Side-chain replacements in a nanobody against a Weissella protein

Our target is a polymerase beta nucleotidyltransferase domain-containing protein from Weissella.

Its sequence is: MLLNLPTEKLSLNEIKQRVKSIFSQYDIKKAYIYGSYVNGNFDFTSDYDLLLDGFYGKGQPFIGHKASLRELQRKLEKALNREVDIILLSNLMSPSTNKLDEEFKQNVKRDMVLIYGE

Our starting nanobody, numbered sequentially along its chain, is: QVQLQESGGGLVQAGGSLRVSCAASGRTSRIRDMAWFRQAPGKEREFLAAMLKTGRIYYGDSVRGRFTISRDYAKNSVDLQLDGLRPEDTAVYYCAALELPLNPRLEEEYDYWGQGTQVTVSS

The two are predicted to dock like this:
């Protein structure tokens, strides 16, 4: 293990491999990566920006329990050796509240790349 | 590991306006959503407004149309413009920040809180 070097940008395949066993521990249907990772502005200070589509069983949305989401974020950060920012697909499905909100949704939809699920 | 500092409170006449500000410092890269709450003496803390990392905005019903939230993502700050102030708006105004995509209207979801800034509206 290299000492205190900036973390490298993982390839898409490496990300998929590292997150598969983690996401399988949670009730998640699909996950995507977006943001600077996809649009080419990624540098050593960038987070991995992840969008999660939770699995909705009968009467159950994606696990919204605060401790479970924090645990997932921590596991992903350890596996990817970089900070991870999480958003939920349900947040994107609500009507936009302003122009900034709409632009964000459009950018995510344009950039998102599947990394887990089918 | 995030510190929030409110400012801009004070005494104002009914019908007046005030701008309260909140600056975040420390590990601000983890902040997703920033919000304002208030607590009047003897009352429960009340949600006022939130602006999410995505740009999405929520307002509490009691302040809709009178208060305006704005956020500077680069400076990690959030402001609340308080217009049309009434004596019942007298309260301590709290800034809060949330790291996870949880319900931004619920005070129990928030990870970090400021010490509050007093707003007093005279009749």
């Amino acid at each position: 293990m290299l000492l205190n070097l900036p973390t490298e940008k993982l390839s898409l395949n490496e990300i998929k491999q590292r997150v598969k066993s983690i996401f399988s521990q949670y009730d998640i249907k699909k996950a995507y990566i977006y943001g600077s990772y996809v649009n080419g502005n990624f540098d050593f200070t960038s987070d991995y920006d992840l969008l999660l589509d939770g699995f909705y069983g009968k009467g159950q949305p994606f696990i919204g329990h605060k401790a479970s989401l924090r645990e997932l974020q921590r596991k992903l950060e350890k596996a990817l050796n970089r900070e991870v920012d999480i958003i939920l697909l349900s947040n994107l499905m609500s009507p936009s509240t302003n122009k900034l909100d709409e632009e964000f949704k459009q950018n995510v939809k344009r950039d998102m790349v599947l990394i887990y699920g089918e | 590991q995030v510190q929030l500092q409110e400012s801009g409170g004070g005494l104002v006449q009914a019908g007046g306006s005030l701008r309260v500000s909140c600056a975040a410092s420390g590990r601000t890269s983890r902040i997703r959503d920033m919000a304002w709450f208030r607590q009047a003496p003897g009352k429960e803390r009340e949600f006022l407004a939130a602006m999410l990392k995505t740009g999405r905005i929520y307002y509490g019903d009691s302040v809709r149309g009178r208060f305006t939230i704005s956020r500077d993502y680069a400076k990690n700050s959030v402001d609340l413009q308080l217009d049309g102030l009434r004596p019942e708006d007298t309260a301590v105004y709290y800034c809060a920040a949330l790291e996870l995509p949880l319900n931004p209207r619920l005070e129990e979801e928030y990870d970090y809180w400021g010490q509050g800034t007093q707003v007093t509206v005279s009749s």

Every structure and binding effect here is predicted by computation, with no experimental measurement behind it.

We begin with P101D in the nanobody's CDR3, where the proline rests against the target's L69, I86 and L88. The modelled interface improves. The aspartate touches target I87 and hydrogen-bonds to N91 and the backbone of L88, which suggests that this spot rewards a polar partner. Elsewhere, binder R56 gains hydrogen bonds to the target backbone at N91 and S94, while binder S29 and R32 lose theirs to E83 and I86. This design becomes the parent, the one we build on and compare against.

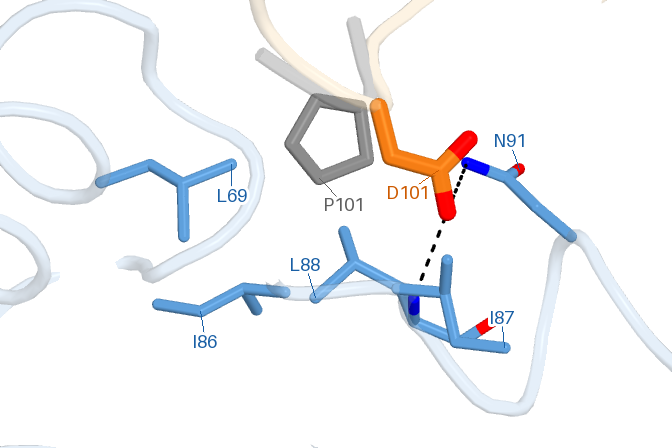
P101D, with the old side chain in gray, the new one in orange, and target L69, I86, I87, L88 and N91 in blue. In every panel, a dashed line is a polar contact in that particular model; some don't hold up in repeat predictions, and the text doesn't count them.

Now take E99Y, also in CDR3, where the glutamate forms a salt bridge with target R70. The result is a large predicted loss. Tyrosine finds no lasting partner, and binder L102 loses contact with target L69. A neutral ring probably cannot stand in for a negative charge facing arginine.

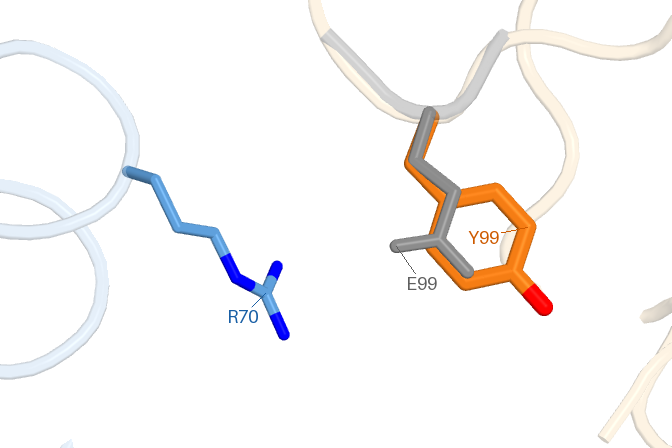
E99Y beside target R70.

In CDR2 we have R56S. This arginine hydrogen-bonds to the target backbone at N91 and S94, lies along S94, T97 and D101, and forms a salt bridge with that target aspartate, although the target's positive K105 is close by. The design ranks far worse. Serine makes only a hydrogen bond to target D101, and seems too short to span the surface that arginine covers.

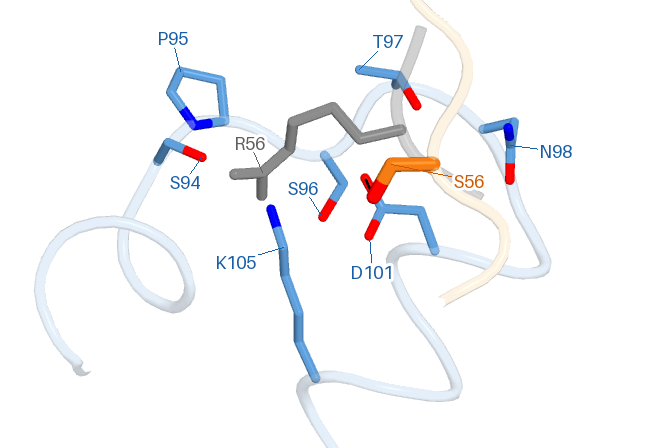
R56S with the target's S94 to N98 loop, D101 and K105.

R30H takes us to CDR1, where the arginine pairs with the target's acidic E77 and E83. This replacement is predicted to be deleterious. Histidine still touches E83 and hydrogen-bonds to it, but both salt bridges go, as we might expect of a shorter, mostly uncharged side chain.

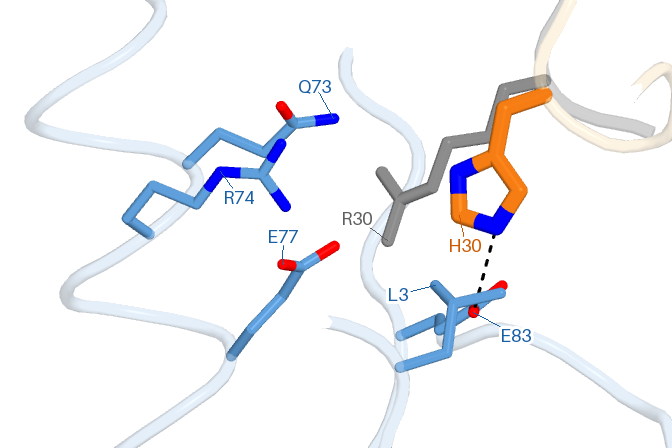
R30H among target Q73, R74, E77 and E83.

Next comes D101L in CDR3, replacing the aspartate that touches target I87 and hydrogen-bonds to L88 and N91. The modelled interface deteriorates sharply. Leucine only grazes N91, and although binder R32 picks up a salt bridge with target D47 and closer contact with D85, the missing hydrogen bonds probably matter more.

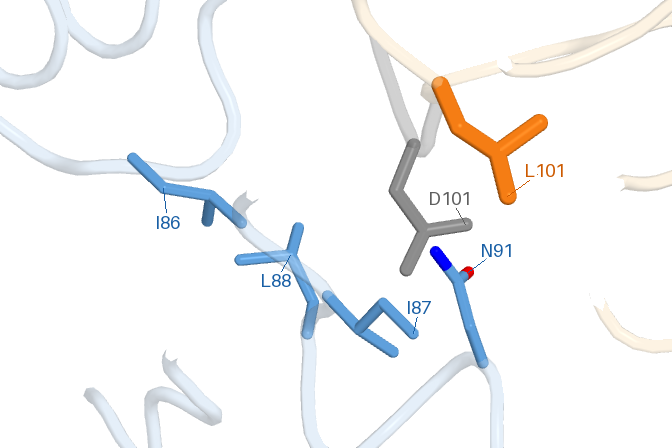
Binder D101L with target I86, I87, L88 and N91.

With R56Q, a neutral amide replaces the CDR2 arginine that reaches the target's N91, S94, T97 and D101. We get a large predicted loss. Glutamine hydrogen-bonds to the backbone of target P95 and touches target D101, but has no salt bridge. Polarity alone apparently does not replace arginine's reach and charge.

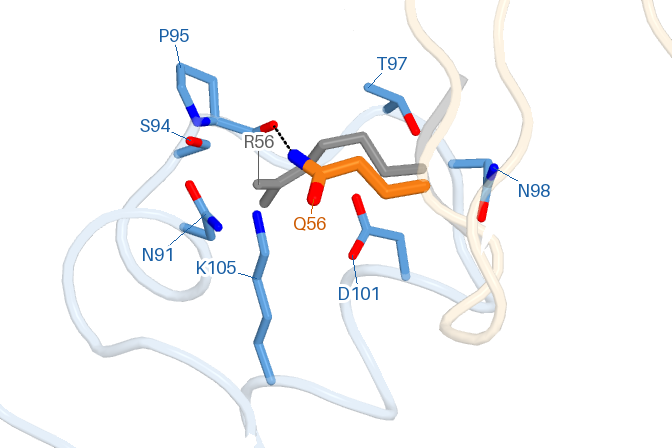
R56Q with target N91, S94, P95, T97 and D101.

D111N changes a CDR3 aspartate that forms salt bridges with both K66 and R70 of the target. This design ranks far below the parent. The nanobody can no longer be placed reliably, so we cannot describe new contacts. Since asparagine is about the same size as aspartate, the lost charge is the likely cause.

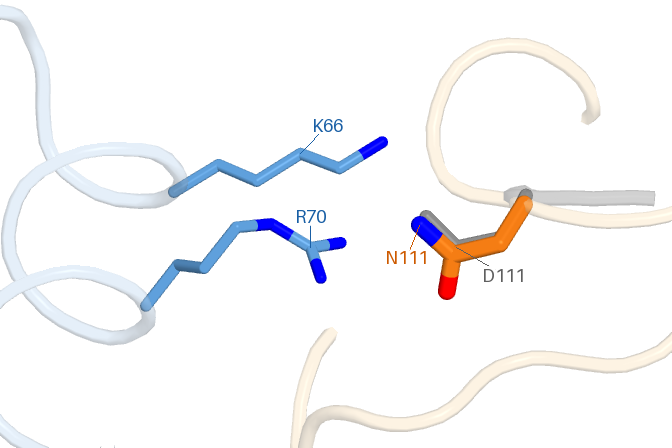
D111N beside target K66 and R70.

Nearby in CDR3 is E109Q, at a glutamate that hydrogen-bonds through its backbone to target K66. Here we see a predicted gain. Glutamine keeps that bond and adds contact with target G64. The glutamate has no salt bridge to give up, which may be why a neutral amide suits this position. The parent now carries P101D and E109Q.

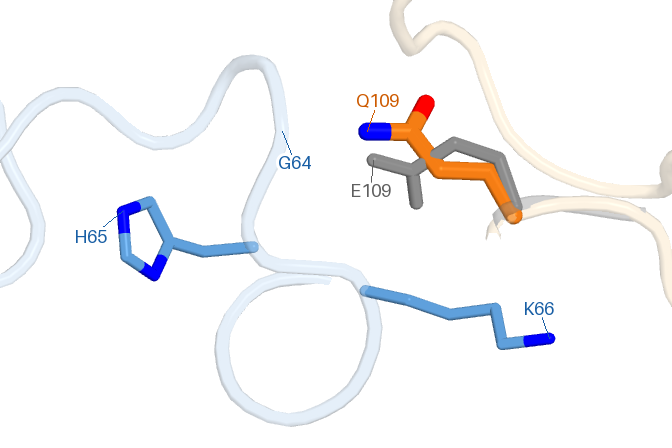
E109Q with target G64, H65 and K66.

E99D shortens the CDR3 acid that pairs with target R70. The design ranks worse. Aspartate still forms the salt bridge, so the contacts do not explain the difference. Perhaps glutamate's extra length allows a more comfortable geometry.

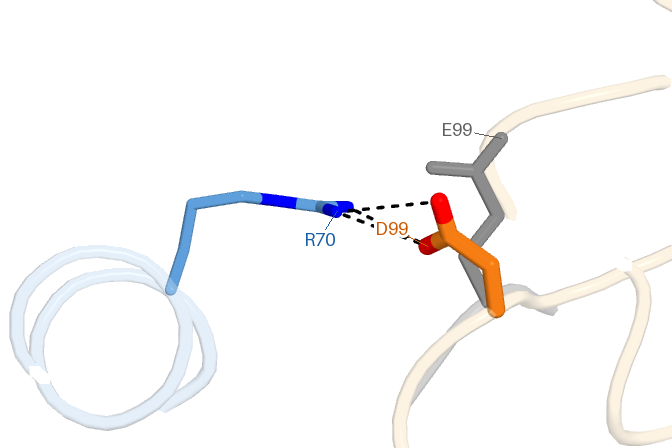
E99D beside target R70.

D101P puts the original proline back into CDR3, in place of the aspartate bonded to target L88 and N91. It is predicted to be strongly deleterious. Proline lies against target L69 and I86 through L88 without those hydrogen bonds. Binder L102 also loses its backbone bond to N91, and binder L100 trades contact with target K66 for Q73. Nonpolar contact seems a poor exchange for that polar network.

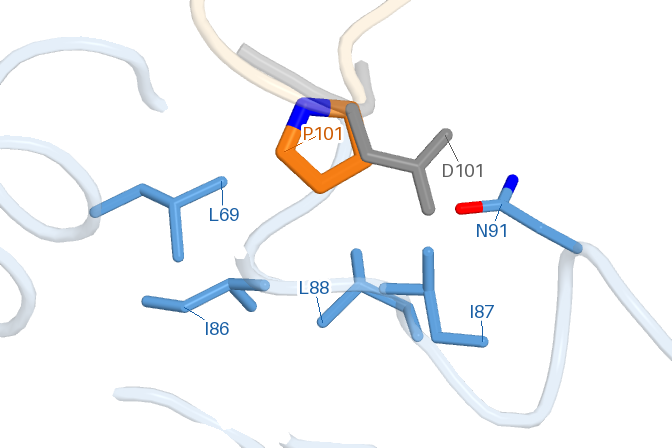
Binder D101P with target L69, I86, I87, L88 and N91.

Consider R56I in CDR2. In the current parent, the arginine bonds to the target backbone at N91, S94 and P95, touches T97 and pairs with target D101. The modelled interface deteriorates markedly. Isoleucine merely leans on that aspartate, and new contacts from binder R30 to target Q73 and binder Y58 to target T97 do not compensate. The likely problem is that a hydrocarbon side chain offers these polar groups no bonds.

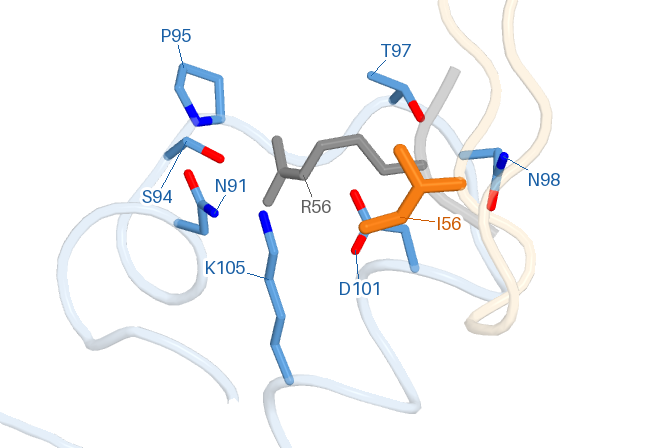
R56I with target N91, S94, P95, T97 and D101.

L102M alters a CDR3 leucine that sits against target I63, K66 and L69 while its backbone hydrogen-bonds to N91. The outcome is a predicted loss. Methionine retains K66 and the backbone bond but lets go of I63 and L69. Leucine's branched shape may fit this hydrophobic patch better than a flexible, unbranched chain.

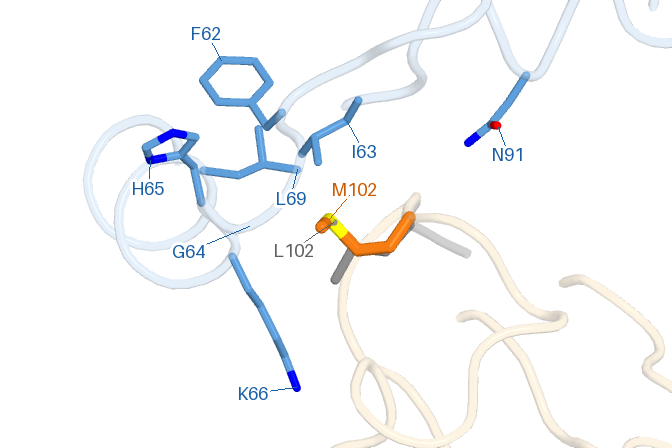
L102M with target F62 through K66, L69 and N91.

In CDR2, T54P replaces a threonine that touches target F104. It ranks far worse than the parent. Proline keeps no consistent contact with the target. Its ring restricts the backbone and removes an amide hydrogen, so it may distort the loop as well.

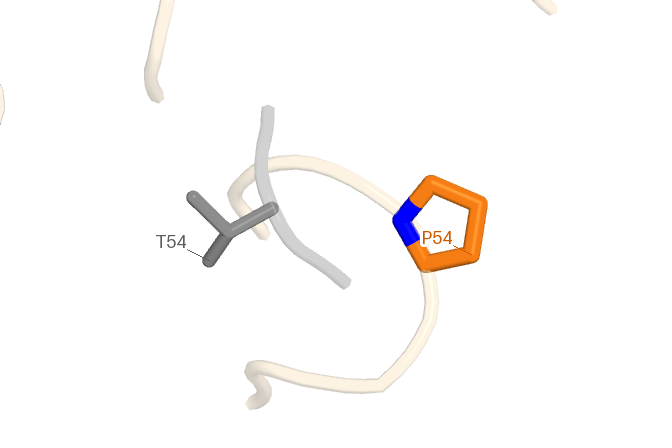
T54P, with the old binder laid onto the new pose and no target residue near enough to draw.

L102F puts an aromatic ring where the CDR3 leucine meets target I63, K66 and L69. The predicted loss is large. No dependable binding arrangement emerges, so any explanation is tentative. Taken with methionine, it suggests that shape matters here and hydrophobicity alone is insufficient.

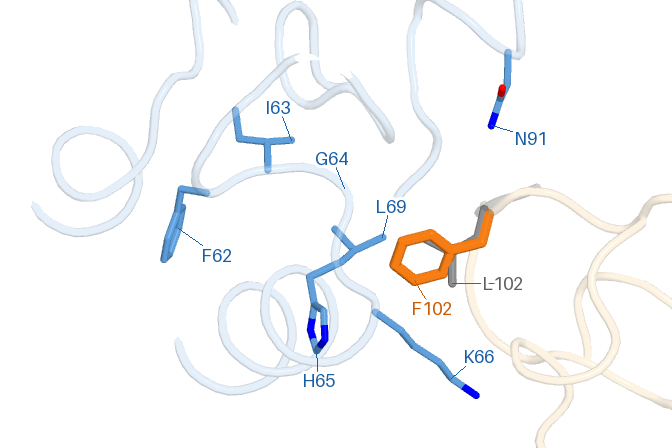
L102F with target F62 through K66, L69 and N91.

We meet binder D101L again, now in the parent containing Q109, where the aspartate still touches target I87 and bonds to L88 and N91. The replacement is predicted to be highly deleterious. This time the complex is too uncertain for us to read its contacts, but the result fits a need for aspartate's hydrogen bonds in either background.

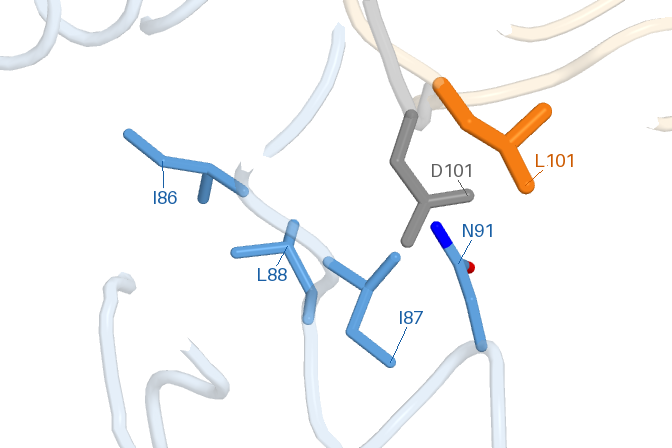
Binder D101L with target I86, I87, L88 and N91.

R56N places a short amide in CDR2, where arginine engages target N91, S94, P95, T97 and D101. The design ranks worse. Asparagine hydrogen-bonds to the target's T97 and D101, and binder T54 gains a bond to the same aspartate. This local network may soften the loss, but apparently cannot match arginine's salt bridge and more distant backbone bonds.

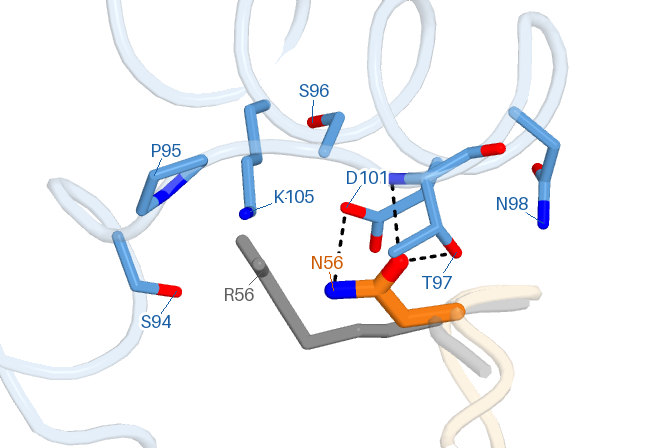
R56N with the target's S94 to N98 loop, D101 and K105.

Next door in CDR2, G55Y replaces a glycine whose backbone hydrogen-bonds to target N98. The replacement is predicted to be beneficial. Tyrosine preserves that bond and settles against the target's L100, D101 and F104, probably covering helical surface that glycine leaves unused. We keep it.

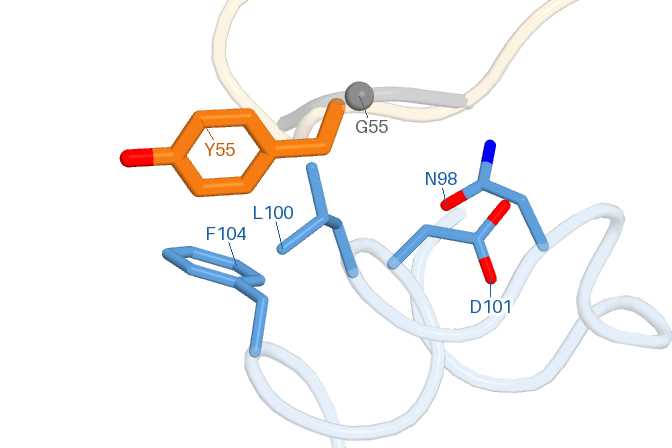
G55Y with target N98, L100, D101 and F104.

The best design overall thus combines G55Y, P101D and E109Q, and it ranks far better than the start, with a confidently predicted interface.

Its sequence is: QVQLQESGGGLVQAGGSLRVSCAASGRTSRIRDMAWFRQAPGKEREFLAAMLKTYRIYYGDSVRGRFTISRDYAKNSVDLQLDGLRPEDTAVYYCAALELDLNPRLEEQYDYWGQGTQVTVSS

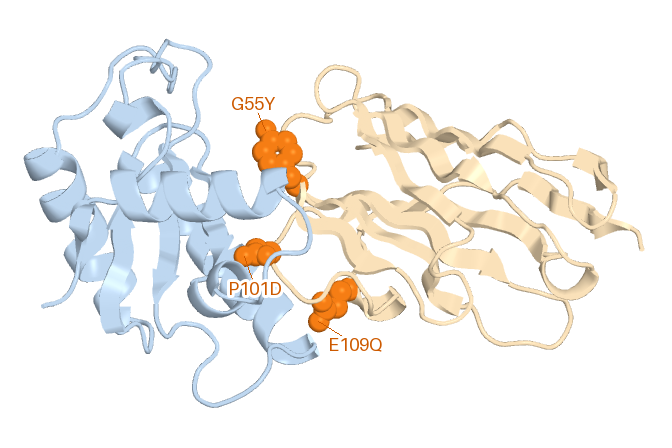
The final complex, with the target in pale blue, the nanobody in pale orange, and the side chains changed by G55Y, P101D and E109Q as orange spheres.

So what does this target want from a binder? In CDR3, the predictions favor acids facing the target's basic residues: E99 against R70, and D111 against K66 and R70. They favor aspartate at binder position 101 for hydrogen bonds to target L88 and N91, leucine at 102 beside target K66, and neutral glutamine at 109.

In CDR2, they favor T54 and an aromatic Y55 against the helix bearing target F104. They also favor arginine at 56, reaching the target backbone around S94 and P95, although its salt bridge is absent from the final model. In CDR1, arginine at 30 suits target E77. Binder R27, R32 and K53 also pair with the target's acidic E83 or D85, though none of these designs replaces them.

The predictions argue against removing a charge that has a partner, shortening the binder's E99 or R56, putting proline at 54, using nonpolar residues at 101, or exchanging L102 for methionine or phenylalanine. They favor keeping the charge pairs and adding contact where a residue holds the target only through its backbone.